Target, the UPF0102 protein SAMN02745723_103111 from Enterobacterales: MDTIPSGTTRTGKITSHQVGACYEAIARRYLERSGLRFIDANIKYRGGELDLIMQDSDIWVFVEVRYRRNADYGHAADSVTWHKRQRLLYAAARWLAQRQLCLETTNCRFDVLAITGNQLQWLPNAFSADGST

Starting binder, a nanobody: EVQLVESGGGLVQAGGSLRLSCVASGIDISNRIMAWYRQPPGNERDWVATITTDLPAYADSVKGRFTVSRDNAKNTLYLQMNSLEPEDTATYYCWDINDRIWGQGTLVTVSS

The predicted pose of the binder on its target:
Amino acid sequence: MDTIPSGTTRTGKITSHQVGACYEAIARRYLERSGLRFIDANIKYRGGELDLIMQDSDIWVFVEVRYRRNADYGHAADSVTWHKRQRLLYAAARWLAQRQLCLETTNCRFDVLAITGNQLQWLPNAFSADGST
Amino acid sequence: EVQLVESGGGLVQAGGSLRLSCVASGIDISNRIMAWYRQPPGNERDWVATITTDLPAYADSVKGRFTVSRDNAKNTLYLQMNSLEPEDTATYYCWDINDRIWGQGTLVTVSS
């Protein structure tokens, strides 16, 4: 079998970096079809980051995009850890502050979009800002 | 076993068009999330386009110029590439999200 003789290094394995843009695009398109409006993506601060920012009518929706190859491979915790939640809340508060809004008085929520294999699972209100669930 | 075989690459002048094909065996692609990636010479693979069962998505750099589609009867994924630019030069790969297997790809060279 003739290998590709060009200077390209190797047909390679997929890494998590290479799949990230694909999953974020899938999540965005799914949520747009579900009626949400895209606002921004991949917002990074020192202390936290936001995957997707959407809007549901007048509600700001901060979406965490998660990927699992399938259930047979996952030992990873499905829930958002306390530390991850704090980083998300910090990032959301900063993003809102840049728009002269306050997390405590602004109509917003936190969603998870989980992609397991070929199945998408949208979890609205996956956690609240007050620390419940 | 799953096999994905890309074809349709070649040398084309800037402004030209090509259609890439990815023939799948071992799976029925009609119910799968399928994607195209490309690897420019000396660079990492970049996402190009994704198609779910009913909705395509595109990287900003190709939106409006590239169209992803599939023919379920032929179990084949397509990438129609129009208005090609030298920056589109890369090896193009198709990908099934579940199987995490790249094929050998098909080389597209766009000359100015």

The site is a mostly helical face of the target, with Val19, Cys22, Tyr23 and Ile26 offering nonpolar surface, Arg29 and Arg33 farther along, and loop residues Arg69, Gly117 and Asn118 alongside. The binder's CDR2 covers the stretch from target Cys22 to Arg33, CDR1 meets Asn118, and CDR3 reaches Tyr23 and Arg69. Framework residues contact the target between Thr11 and Ala25.

Numbering runs sequentially along each chain, with no antibody scheme. All structures and effects on binding described here are predicted by a model, not measured in a laboratory. Each candidate carries edits to the parent, the best binder so far.

Candidate 1, Leu55Val + Arg100Asn, is strongly disfavored by the calculation. In the parent, CDR2 Leu55 rests against target Arg29, and CDR3 Arg100 against target Arg69. Both replacements are shorter and may fail to reach, but the candidate cannot be placed reliably on the target, so its contacts are unknown.

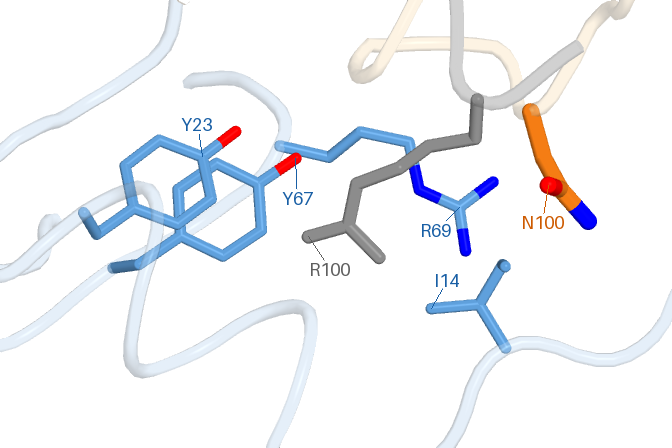
Arg100Asn near target Tyr67 and Arg69, with the old side chain gray, the new one orange and target residues blue. Only one of the repeated predictions is pictured each time, with dashes for its possible hydrogen bonds; the discussion ignores those that don't recur across predictions.

Candidate 2 carries Arg32Gln + Asp54Asn, and the calculation disfavors it heavily. The parent's Arg32, in CDR1, only grazes target Asn118, whereas Asp54, in CDR2, forms a salt bridge with target Arg33. No dependable complex emerges. Asparagine keeps the shape of aspartate without its charge, which makes loss of that bridge a plausible cause.

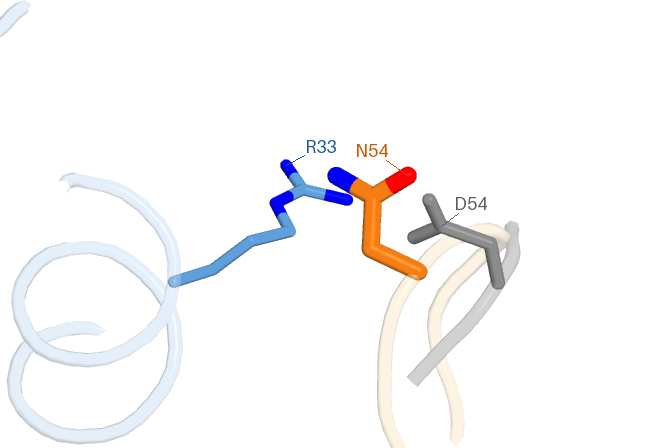
Asp54Asn, laid onto the parent's pose, beside target Arg33.

Candidate 3, Asp54Gln + Asn98Thr, is disfavored. Binder position 54 trades its bridge to target Arg33 for a faint contact with Tyr30. In CDR3, Thr98 hydrogen-bonds to target Asn118 but gives up the backbone bond to Arg69 and the contact with Gly117. The new bond apparently does not repay these losses.

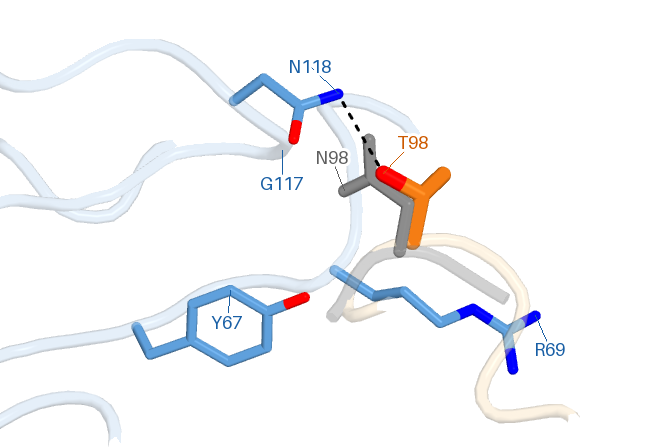
Asn98Thr among target Arg69, Gly117 and Asn118.

With Ile97Gln + Asn98Thr, candidate 4 is disfavored by a wide margin. The parent's Ile97, in CDR3, lies against the ring of target Tyr23, and the edited binder has no trustworthy placement. Asn98Thr also appears in the milder setback of candidate 3, so suspicion falls on putting a polar amide against that ring.

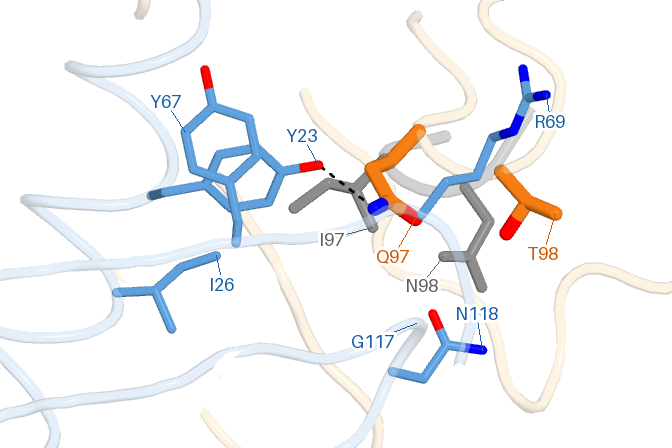
Ile97Gln + Asn98Thr with target Tyr23, Arg69 and Asn118.

Candidate 5, Ile33Trp + Ile97Ala, is disfavored by the calculation. In CDR1, Ile33 contacts target Ile26 and Asn118 and bonds to the latter through its backbone. Trp33 extends to target Tyr23 and Ile115 but loses that bond, while Ala97 hardly reaches Tyr23. The binder shifts, and its Asn98 lets go of target Arg69 and Gly117. Added bulk in one loop does not seem to replace the bulk removed from the other.

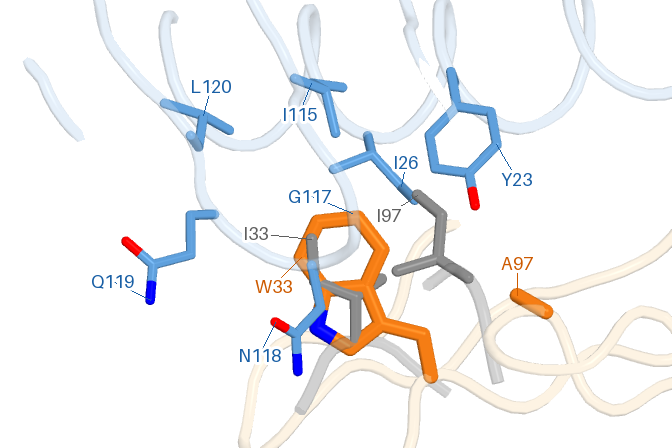
Ile33Trp + Ile97Ala near target Tyr23, Ile26, Ile115 and Asn118.

Candidate 6, Pro56Asn + Ile97Pro, is favored and becomes the parent. CDR2 position 56 only brushes target Arg29 before and after, and Pro97 keeps a nonpolar surface against target Tyr23. Binder Asp54 gains a backbone hydrogen bond to target Arg33 and Leu55 picks up target Ile26, although Asn98 loses its backbone bond to target Arg69. Removing one proline and adding another may let the loops settle better, but neither edit can be credited alone.

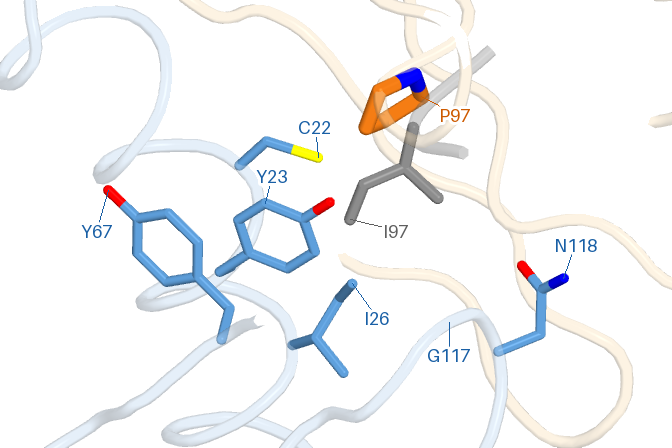
Ile97Pro beside target Cys22, Tyr23 and Ile26.

For candidate 7, Arg32Ser + Leu55Trp, the calculation is strongly unfavorable. Binder Arg32 has only its marginal contact with target Asn118, but Leu55 sits among target Ile26, Arg29, Tyr30 and Arg33. An indole may be too large for that space, though the model gives no reliable arrangement in which to check.

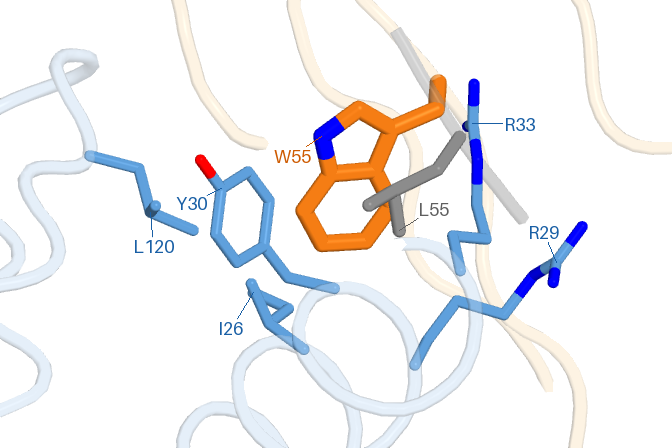
Leu55Trp among target Ile26, Arg29, Tyr30 and Arg33.

Candidate 8, Arg32Tyr + Asn56Ser, comes out about level, and the parent stays. Both positions remain peripheral, with Tyr32 skimming target Asn118 and Ser56 skimming Ile26 and Arg29. Binder Ser30 and Thr53 gain hydrogen bonds to target Asn118, and Thr50 gains one to the backbone of Cys22. In exchange, binder Ile33 loses target Ile26 and its bond to Asn118, and Leu55 loses Arg29. The changes appear to cancel.

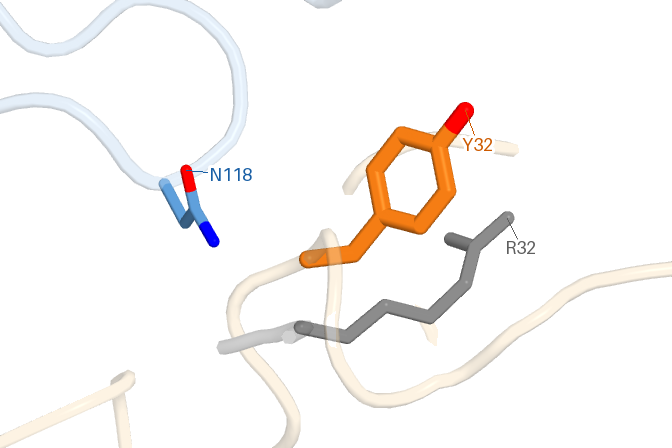
Arg32Tyr next to target Asn118.

Ile33Arg + Thr50Ile, candidate 9, is disfavored. Arg33 hydrogen-bonds to target Tyr23, Asn118 and the backbone of Gly117, but no longer covers Ile26. In CDR2, Ile50 meets target Cys22 and Ile26 just as threonine does. The binder moves, separating its Thr52 from target Ile26 and its Asn98 from Gly117. Extra polar bonds seem a poor exchange for nonpolar cover here.

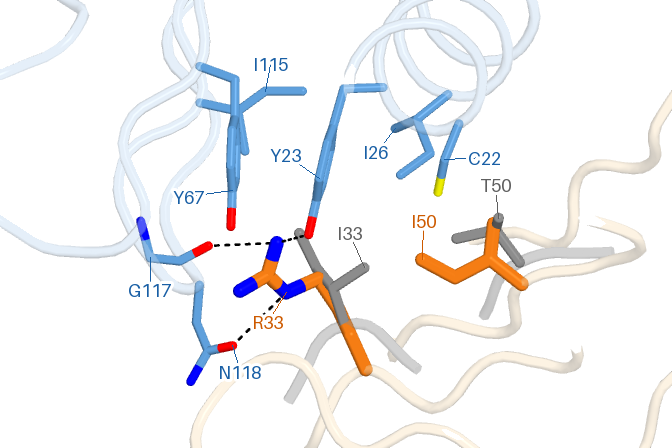
Ile33Arg + Thr50Ile with target Cys22, Tyr23, Ile26 and Asn118.

Candidate 10 combines Arg32Thr + Leu55Glu and is sharply disfavored. No credible binding geometry is found. Since binder position 32 scarcely meets the target and accepts tyrosine in candidate 8, Leu55Glu is the likelier cause. Despite the nearby target arginines, a carboxylate probably cannot replace leucine against target Ile26 and Tyr30.

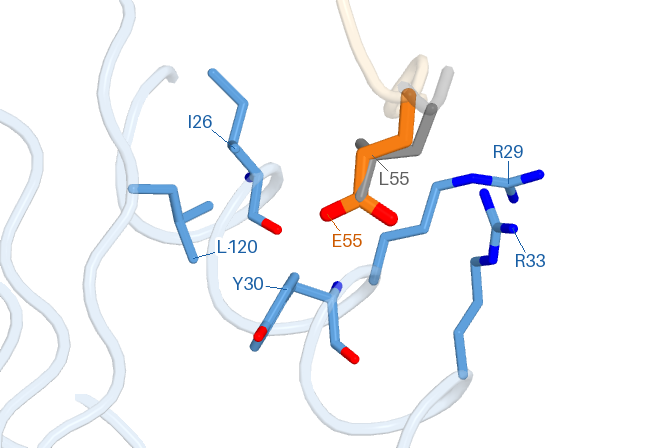
Leu55Glu among target Ile26, Arg29, Tyr30 and Arg33.

Candidate 11, Arg100Glu + Ile101Gln, is neither favored nor disfavored and is not carried forward. Glu100 turns a close approach of like charges into a salt bridge with target Arg69. Its CDR3 neighbor at 101 loses a faint contact with target Thr8, and binder Trp95 loses target Ile14. Those losses may offset the better charge pairing, or the bridge may simply be worth little.

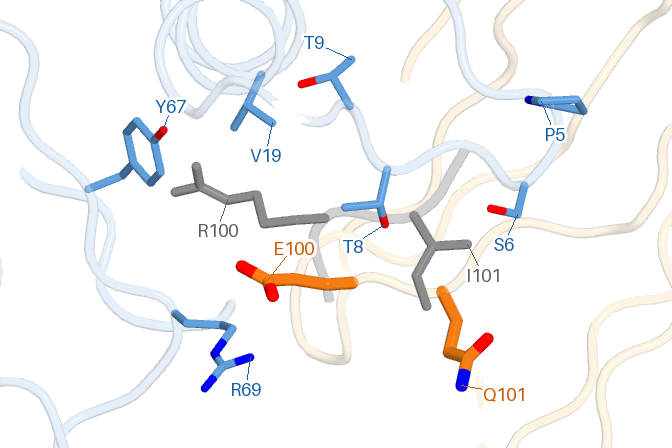
Arg100Glu + Ile101Gln near target Thr8, Val19 and Arg69.

Candidate 12 introduces Thr52Trp + Arg100Gln, which the calculation favors, making it the new parent. In CDR2, Trp52 keeps threonine's contact with target Ile26, reaches Leu120 and hydrogen-bonds to the backbone of Asn118. Gln100 bonds to target Arg69 without arginine's repelling charge. As the binder shifts, its Ile33 moves from target Ile26 and Asn118 onto Tyr23, and Asp54 loses its backbone bond to Arg33. Framework Glu44 and Arg45 gain target Gln18 and Thr11, respectively. Broader nonpolar contact and charge relief could both contribute.

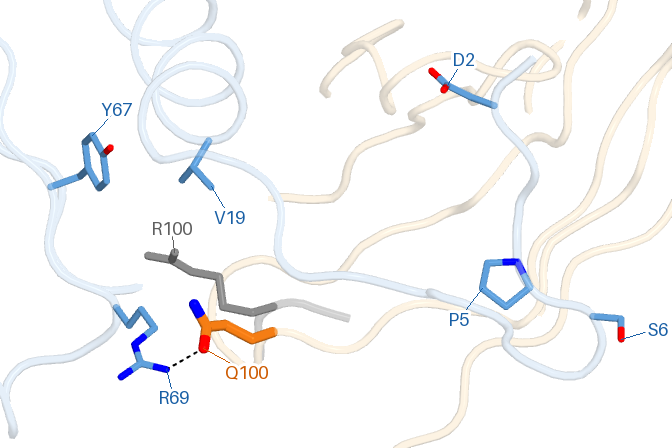
Arg100Gln near target Val19, Tyr67 and Arg69.

Candidate 13, Asp54Lys + Asn98Tyr, is disfavored. Lys54 makes a backbone hydrogen bond to target Arg33 but cannot form the salt bridge. Tyr98 stays against target Gly117 and swaps a bond to Asn118 for a backbone bond to Arg69. The binder repositions and loses the new contacts of its Glu44 and Arg45. A cost from reversing the charge would agree with the earlier edits at 54.

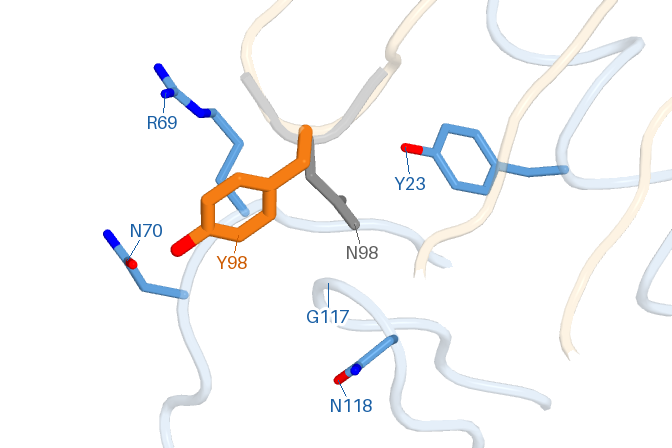
Asn98Tyr among target Arg69, Gly117 and Asn118.

Asn31Gly + Trp52Leu, candidate 14, is favored by the calculation and replaces the parent. CDR1 position 31 remains at the fringe of target Asn118. Leu52 gives up tryptophan's hydrogen bond but fits against target Ile26, Asn118 and Leu120. Binder Leu55 and Ala57 close onto target Ile26, and Thr50 bonds to the backbone of Cys22. The smaller side chain may let CDR2 sit closer, though glycine's flexibility could also help.

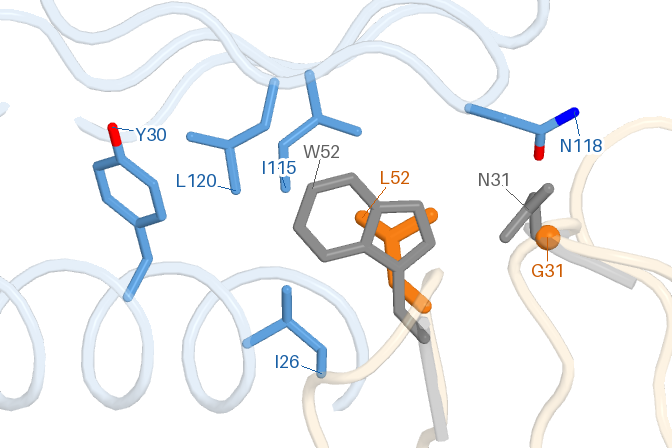
Asn31Gly + Trp52Leu with target Ile26, Asn118 and Leu120.

Candidate 15, Ile51Met + Leu55Trp, is strongly disfavored. The parent's Ile51, in CDR2, has no lasting target contact, while Leu55 nestles against target Ile26, Tyr30 and Arg33. The model cannot dock the candidate with confidence. Tryptophan at 55 gives this result with two different partner edits, which suggests crowding.

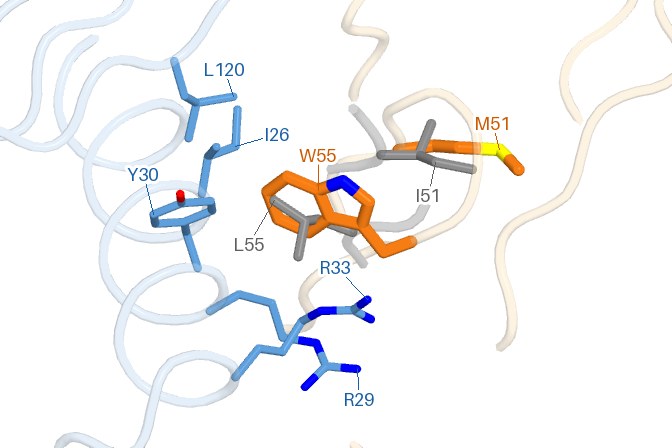
Ile51Met + Leu55Trp with target Ile26, Arg29, Tyr30 and Arg33.

The best design is candidate 14, which has a confidently predicted interface and is strongly favored over the start. It carries Asn31Gly + Thr52Leu + Pro56Asn + Ile97Pro + Arg100Gln.

Final sequence: EVQLVESGGGLVQAGGSLRLSCVASGIDISGRIMAWYRQPPGNERDWVATILTDLNAYADSVKGRFTVSRDNAKNTLYLQMNSLEPEDTATYYCWDPNDQIWGQGTLVTVSS

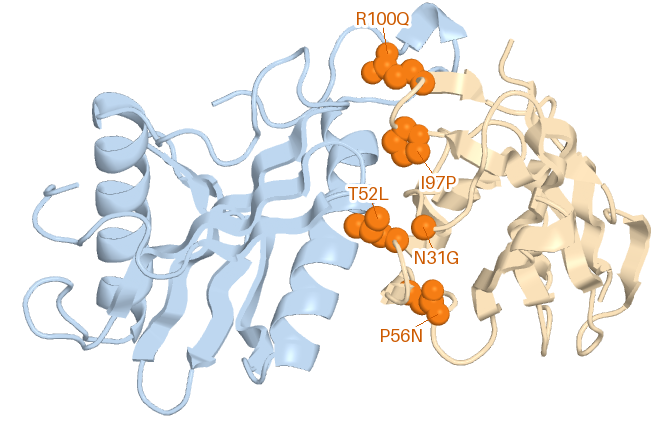
The whole final complex, with the target pale blue, the binder pale orange and side chains that differ from the start as orange spheres.

The predictions favor a binder that covers target Tyr23, Ile26, Tyr30 and Leu120 with moderately sized nonpolar side chains: leucine at 52 and 55, isoleucine at 33 and proline at 97. Around this patch they favor aspartate at 54 to pair with target Arg33, asparagine at 98 beside target Gly117 and Asn118, and neutral glutamine at 100 to bond with target Arg69. Binder Tyr37, Glu44, Arg45, Trp47, Trp95 and Trp102 hold the target from Thr11 to Ala25, although no edit tests them.

The calculations argue against removing the negative charge at binder position 54, making 55 smaller, bulkier or charged, placing tryptophan or arginine at 33, and using alanine or glutamine at 97. Because every edit comes with a partner, these preferences are inferences. Overall, a new hydrogen bond or salt bridge does not reliably improve predicted binding, and the favored designs keep both the nonpolar cover and the salt bridge to target Arg33.